# Reading substitutions at a nanobody interface

The target is the HTH araC/xylS-type domain-containing protein from *Pseudomonas aeruginosa*.

Target sequence: MHLTVRTLRRRLDDEGSSYRLLLDEVRQALAEELLATGAIRLEEIAERLGYGEVSNFSHAFRRWKGMTPRQYRQRRRLDAMS

Starting nanobody, numbered sequentially from its first residue: QVQLVESGGGLVQAGGSLRLSCAASGITSSIVVMAWYRQDPGKQRALVARITSAGSISYDDSVKGRFTISRDNAKNTVHLQMNSLKPEDTAVYYCNALDYVRIERYWGQGTQVTVSS

Here is the predicted structure of the unmutated complex.
């Protein structure tokens, strides 16, 4: 799963805030799936979602879920063990 | 590139139950969210329930405890079990899918739910 930066930039330029909301929903759903399905490094997840740095991804994820990506992954691993 | 077909709507008395189903077909491997929306006459579509491919679920407050969304990822089918129905739940219910490749929403044609008092 990989979002291309050029496509994202073009649509943000053309469509504005409505596309931004849709993009944020996509990024949130993909982040949850990538964190749940494997040991993919947070840096790689950020890159696949089109963030320049992992800190930008972590800030966005905390806004979405109220916890850091690391905390989310840990919670999902504990839930899977139950 | 994704077609959504709803079923299960109809007329039911208050306090009753209905189960909506939505089957997705076409290029479905990149769907990351499926959801139910409803539209009251004269209003915009409003989210009722959503489920992500990772299994995260959220509900509108007005339906919590009464409605249950579930997803069969192998069949790309989502269900909405609606219990303890109220006349206020009367609406056209739409299935929605969100695709990460095109970053677009797809909508079904809608199914009418009518709850009589």
């Amino acid at each position: 799963m990989h979002l291309t930066v050029r496509t994202l930039r073009r649509r943000l330029d053309d469509e504005g805030s409505s596309y931004r909301l849709l993009l944020d929903e996509v990024r949130q759903a993909l982040a949850e799936e990538l964190l749940a399905t494997g040991a993919i490094r947070l840096e790689e997840i950020a890159e696949r979602l089109g963030y320049g740095e992992v800190s930008n991804f972590s800030h966005a994820f905390r806004r979405w879920k109220g916890m850091t990506p690391r905390q989310y992954r840990q919670r999902r691993r504990l839930d899977a063990m139950s | 590139q994704v077609q959504l077909v709803e079923s299960g709507g109809g007329l039911v008395q208050a306090g009753g139950s209905l189960r909506l189903s939505c089957a997705a077909s076409g290029i479905t491997s990149s769907i990351v969210v499926m959801a139910w929306y409803r539209q009251d006459p004269g209003k915009q579509r409003a989210l009722v329930a959503r489920i992500t491919s990772a299994g995260s679920i959220s509900y509108d407050d007005s339906v919590k405890g009464r409605f249950t969304i579930s997803r069969d990822n192998a069949k790309n089918t989502v269900h909405l079990q609606m219990n303890s129905l109220k006349p206020e739940d009367t609406a056209v219910y739409y299935c929605n899918a969100l695709d990460y490749v095109r970053i677009e929403r797809y909508w079904g044609q809608g199914t009418q739910v009518t709850v009589s008092s």

The structures and binding effects described here are all computed, not measured, so treat them as model predictions rather than laboratory results.

## V to I at position 32

The starting design is the first incumbent. Its V32, in CDR1, rests against the target's A29 and L30. The substitution lengthens this nonpolar side chain by one carbon.

In silico, the mutant performs about as well as the incumbent, which stays in place. I32 keeps both contacts and adds one with the target's E33, while T52 loses its hydrogen bond to E32. The likely reason for so small an effect is that valine and isoleucine offer nearly the same greasy surface.

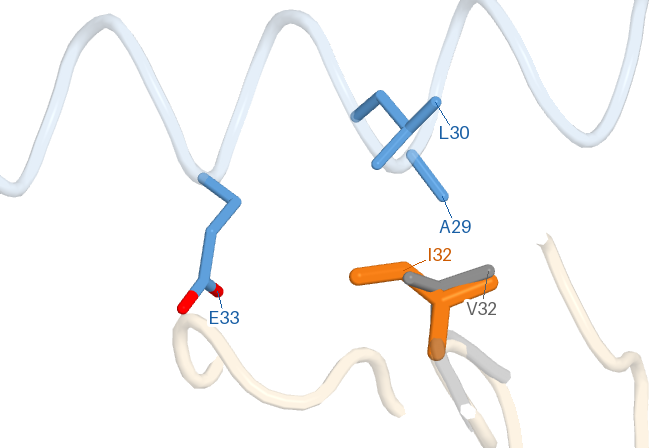
V32I in close-up, with the old side chain in gray, the new one in orange and the target's A29, L30 and E33 in blue. Each close-up shows one of several predicted models, with close polar atoms joined by dashes; the discussion ignores those that don't recur across predictions.

## R to Y at position 102

R102 sits in CDR3 and meets the target through its backbone, which hydrogen-bonds to the target's R11. The substitution trades a long, positively charged side chain for an aromatic one.

No clear change in binding is predicted, and the incumbent stays. Y102 makes the same backbone hydrogen bond, although the one from the neighbouring I103 to R11 disappears. Probably the swap matters little because the side chain at 102 is not what touches the target.

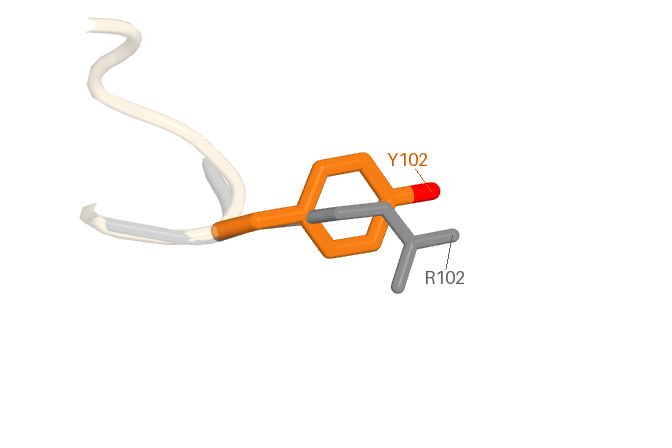
R102Y in close-up, where no target residue is close enough to be drawn.

## Y to F at position 100

Y100, also in CDR3, lies against the target's M1 and L30. Phenylalanine keeps the ring and removes only the hydroxyl.

This mutant is expected to bind about as well as the incumbent, which is retained. F100 touches the same two residues. The hydroxyl seems to contribute little here, which fits a contact made with nonpolar neighbours.

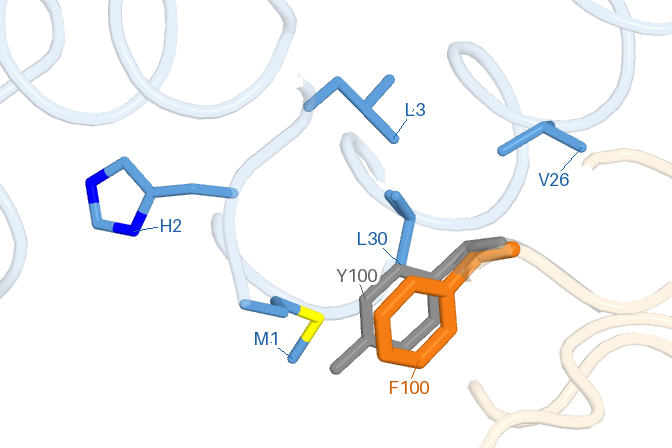
Y100F in close-up, with the target's M1, H2, L3, V26 and L30.

## A to S at position 54 and R to K at position 105

Two substitutions arrive together. In CDR2, A54 touches the target's E32 and E33, and its backbone hydrogen-bonds to R76. In CDR3, R105 lies against L22 and forms a salt bridge with E25.

The double mutant outperforms the incumbent in silico and replaces it. S54 keeps the backbone bond to R76 and adds hydrogen bonds to E33 from both backbone and side chain. K105 preserves both of arginine's contacts, and the binder's R50 moves its salt bridge from E25 to E32. A hydroxyl facing charged residues is a plausible source of the gain, but the pair was never separated, so neither substitution can claim it.

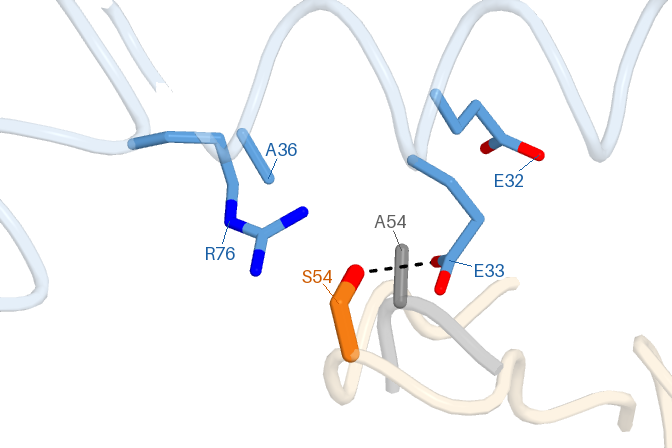
A54S in close-up, with the target's E32, E33, A36 and R76.

## R to Q at position 50 and I to R at position 57

In the new incumbent, R50 forms a salt bridge with the target's E32, although it also lies near the positively charged K65. I57, nearby in CDR2, only grazes K65. The first substitution removes a positive charge, and the second introduces one.

The mutant is predicted to diminish binding severely, and the incumbent stays. Neither Q50 nor R57 holds a steady contact with the target. The lost salt bridge probably contributes, but this pair alone cannot say how much each change costs.

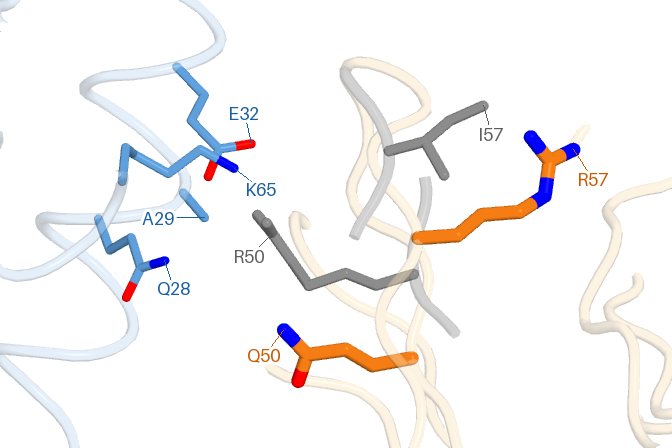
R50Q and I57R in close-up, with the target's Q28, A29, E32 and K65.

## T to S at position 52 and S to R at position 56

Both positions are in CDR2. T52 hydrogen-bonds to the target's E33, while S56 bonds to E32 and Y72 and also rests against E32.

This mutant underperforms in silico, so the incumbent is kept. S52 retains its bond to E33. R56 gains salt bridges with E32 and E33 and keeps the bond to Y72, yet it also comes near the like-charged R76. Elsewhere, S54 loses its backbone bond to R76 and S58 its bond to K65. Crowding by the larger, charged arginine may offset its new attractions, though the two substitutions are not isolated.

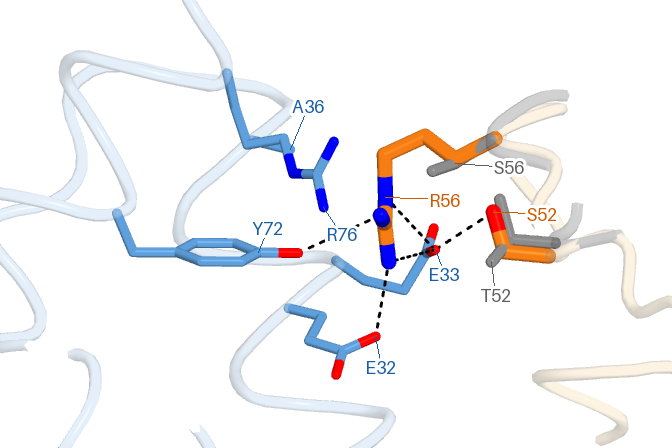
S56R and T52S in close-up, the old binder laid onto the new pose, with the target's E32, E33, A36, Y72 and R76.

## S to Y at position 56 and I to V at position 103

S56 again starts with its hydrogen bonds to the target's E32 and Y72. I103, in CDR3, lies against Y19, L22 and V26. One substitution adds a bulky ring, while the other trims a nonpolar side chain.

The mutant is expected to be a weaker binder, and the incumbent remains. Y56 gives up serine's contacts and rests against R76 instead, while V103 still touches the same three residues. The loss of serine's small polar fit is a reasonable suspect, but the shorter side chain at 103 could also contribute.

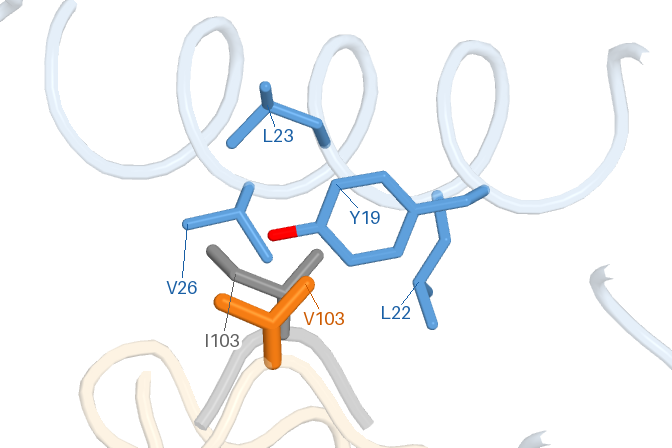
I103V in close-up, the old binder laid onto the new pose, with the target's Y19, L22, L23 and V26.

## V to I at position 32, now beside S54 and K105

The first substitution returns in a changed setting. In the current incumbent, V32 touches the target's A29 and E33.

Once more, the prediction shows no clear difference, and the incumbent stays. I32 keeps both contacts and adds L30. As before, the extra carbon probably changes too little to matter.

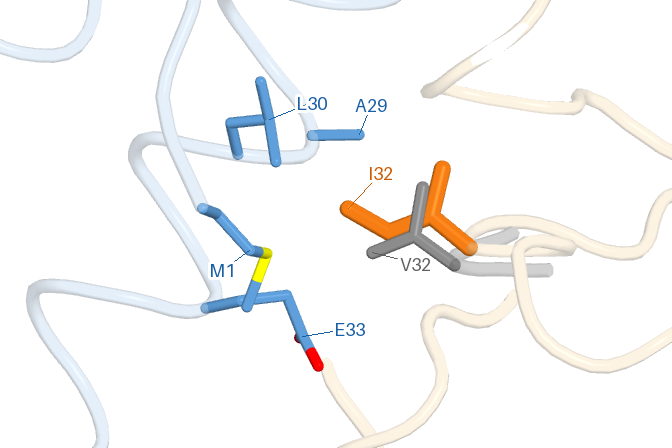
V32I in close-up, with the target's M1, A29, L30 and E33.

## V to N at position 32 and S to D at position 58

V32 still rests against the target's A29 and E33, and S58, in CDR2, hydrogen-bonds to K65. The substitutions put a polar amide at the first position and a negative charge at the second.

Binding is predicted to fall sharply, and the incumbent holds. N32 makes only marginal contact with its surroundings. D58 gains a salt bridge with K65 but sits near the like-charged E32. A polar side chain suits the nonpolar A29 and L30 poorly, which may explain part of the drop; the share due to D58 is unknown.

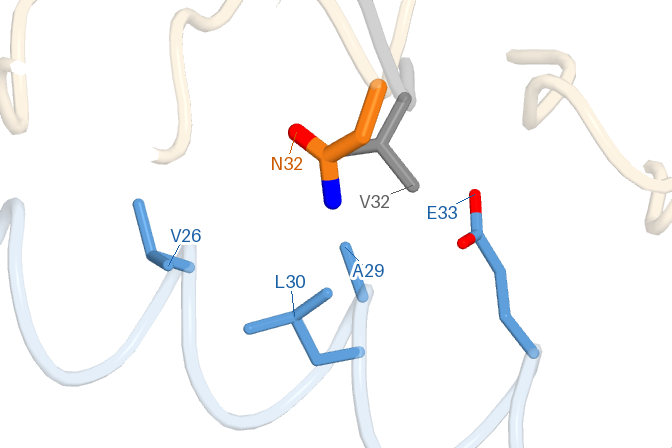
V32N in close-up, with the target's V26, A29, L30 and E33.

## S to P at position 54 and Y to S at position 100

S54 hydrogen-bonds to the target's E33 through backbone and side chain, and to R76 through its backbone. Y100 lies against L30.

This mutant underperforms by a wide margin in silico, leaving the incumbent in place. P54 keeps only a packing contact with E33, and S100 still touches L30 with a much smaller side chain. Lost hydrogen bonding at 54 and lost aromatic surface at 100 are both credible causes, and the pair does not rank them.

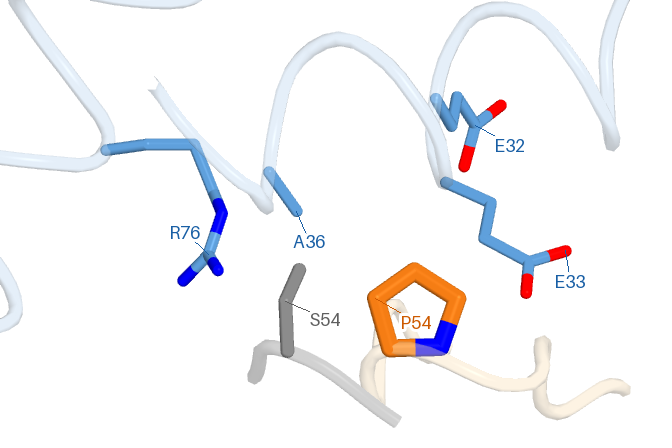
S54P in close-up, with the target's E32, E33, A36 and R76.

## R to Q at position 50

Here the earlier R50 substitution stands alone. R50 forms its salt bridge with the target's E32, close to K65.

The mutant is predicted to diminish binding, though less drastically than when I57R came with it. The incumbent stays. Q50 has no lasting contact with the target. Glutamine is polar but uncharged, so it cannot replace the salt bridge, the likeliest reason for the loss.

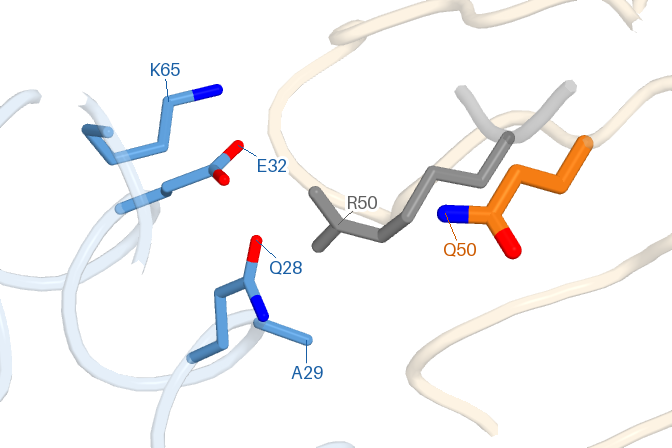
R50Q in close-up, with the target's Q28, A29, E32 and K65.

## S to T at position 58 and Y to R at position 100

S58 hydrogen-bonds to the target's K65, and Y100 rests against L30. Threonine adds a methyl group, while arginine replaces an aromatic ring with a charged chain.

The mutant is expected to be a much weaker binder, so the incumbent is unchanged. T58 loses its steady contact. R100 still reaches L30, but the whole binder shifts on the target. A positive charge is a poor match for a nonpolar leucine, which may be part of the problem, although T58 cannot be excluded.

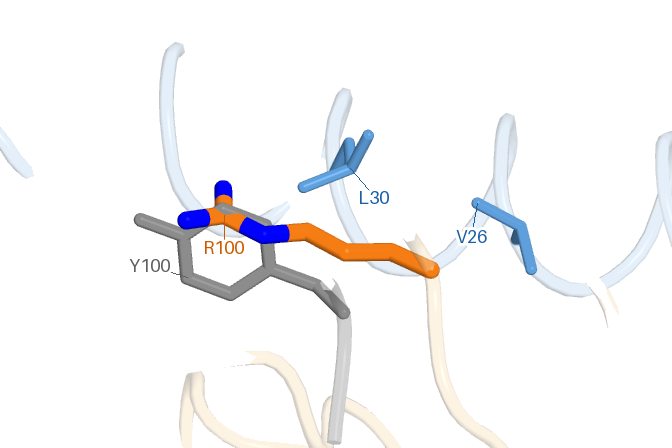
Y100R in close-up, with the target's V26 and L30.

## I to M at position 103

I103 lies against the target's Y19, L22 and V26. Methionine is also nonpolar, but longer and more flexible.

The substitution is predicted to boost binding, and its mutant becomes the incumbent. M103 keeps all three contacts and adds T7 and L23, while Y100 now also touches V26. Greater reach across a largely nonpolar surface is the likely reason, and here no second substitution clouds the comparison.

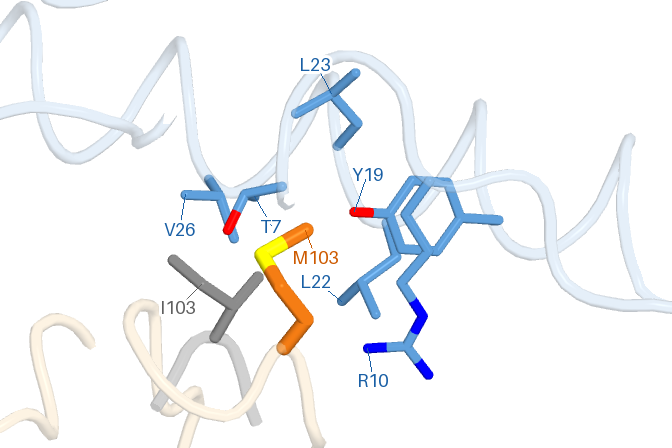
I103M in close-up, with the target's T7, R10, Y19, L22, L23 and V26.

## S to D at position 58 and M to A at position 103

In the new incumbent, S58 makes only slight contact with the target's K65, while M103 spans T7, Y19, L22, L23 and V26. The substitutions add a negative charge and cut away most of a nonpolar side chain.

The mutant roughly matches the incumbent in silico, so the incumbent stays. A103 touches only Y19. D58 gains a salt bridge with K65 and a hydrogen bond to Q28, despite the nearby E32. The gains at 58 may compensate for the losses at 103, but this pair cannot prove it.

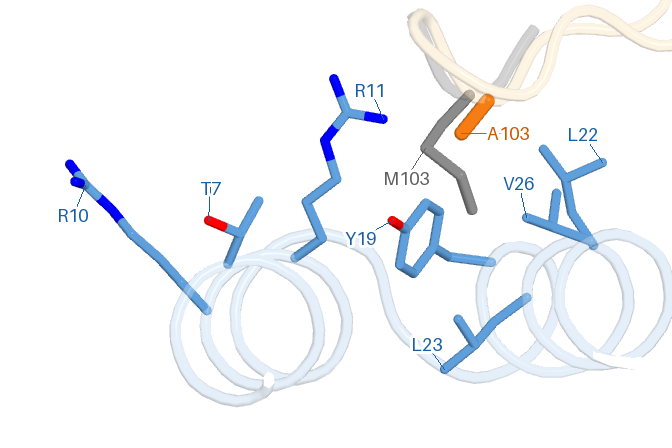
M103A in close-up, with the target's T7, R10, R11, Y19, L22, L23 and V26.

## R to Y at position 50 and S to E at position 56

R50 holds its salt bridge with the target's E32, and S56 hydrogen-bonds to E32 and Y72. The substitutions remove a positive charge and add a negative one.

A far weaker binder is expected, and the incumbent is kept. The model does not settle on a trustworthy placement, so no new contacts can be read. Both changes make the binder less positive opposite the acidic E32, a plausible source of trouble.

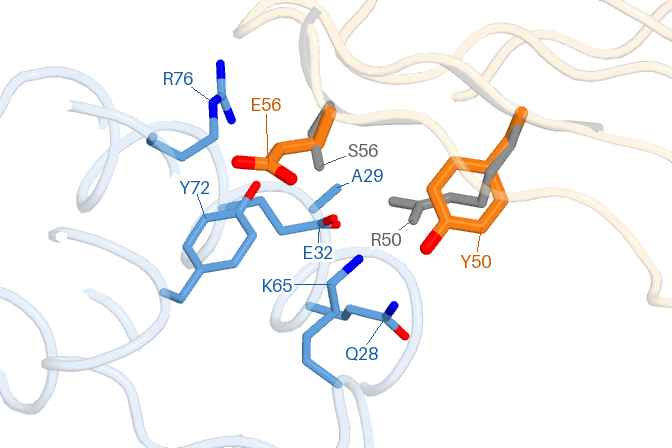
S56E and R50Y in close-up, the variant laid onto the earlier design's pose, with the target's Q28, A29, E32, K65, Y72 and R76.

## G to N at position 55 and E to T at position 104

G55, in CDR2, lies at the edge of contact with the target's R76. E104, in CDR3, has a similarly slight contact with L22.

The mutant outperforms the incumbent in silico and takes its place. N55 and T104 touch the target as lightly as their predecessors did. S58 regains its hydrogen bond to K65, while T52 loses a packing contact with E33. These contacts do not explain the gain, and the two substitutions remain unseparated.

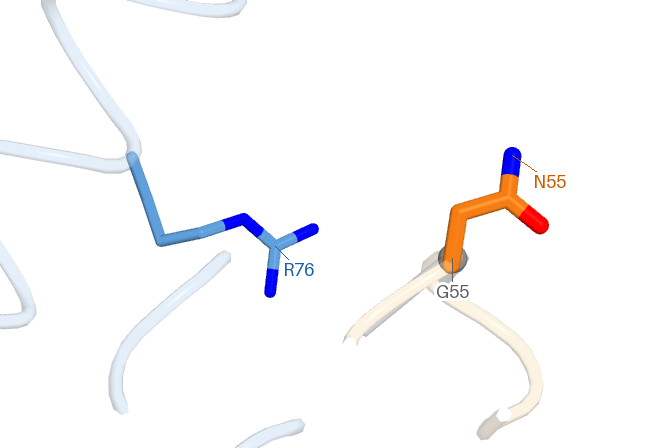
G55N in close-up, with the target's R76.

## The final design

The last incumbent is the best design overall, carrying A54S, G55N, I103M, E104T and R105K. It is predicted to be a far stronger binder than the starting nanobody.

Final nanobody: QVQLVESGGGLVQAGGSLRLSCAASGITSSIVVMAWYRQDPGKQRALVARITSSNSISYDDSVKGRFTISRDNAKNTVHLQMNSLKPEDTAVYYCNALDYVRMTKYWGQGTQVTVSS

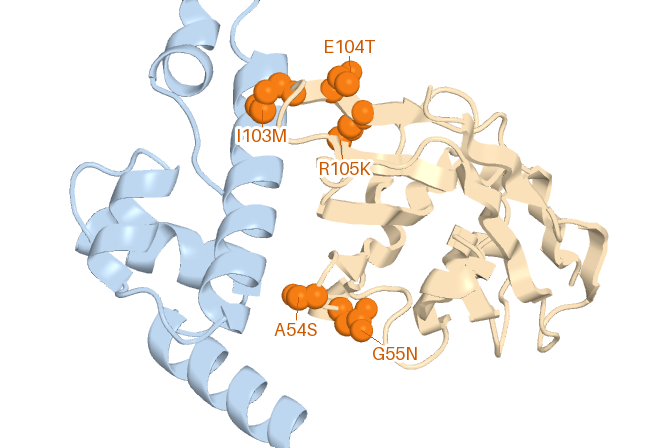
The whole final complex, with the target in pale blue, the binder in pale orange and the side chains that differ from the start as orange spheres.

## What this target wants from a binder

The predictions favor a nonpolar center flanked by well-placed charge. At 103, a long, flexible nonpolar side chain is the best supported choice: methionine beats isoleucine on its own. Alanine beside D58 holds level, however, so that length is not strictly required. At 100, an aromatic ring is the safe option, since tyrosine and phenylalanine perform alike, while serine and arginine appear only in poor pairs. At 32, valine and isoleucine are interchangeable, and asparagine is doubtful.

Around the acidic E25, E32 and E33, positive charge helps where it fits. Arginine at 50 has the clearest support, because glutamine alone weakens predicted binding. At 105, lysine and arginine both reach E25. Charge is not welcome everywhere, though: arginine at 56 comes only with a loss, as do tyrosine and glutamate, so the small, polar serine is the prudent choice there. Serine also looks suitable at 54, while proline is best avoided, with the caution that both were tested in pairs.

Position 58 remains open, as aspartate appears in one poor pair and one neutral one. N55 and T104 are worth keeping together until each is tested alone.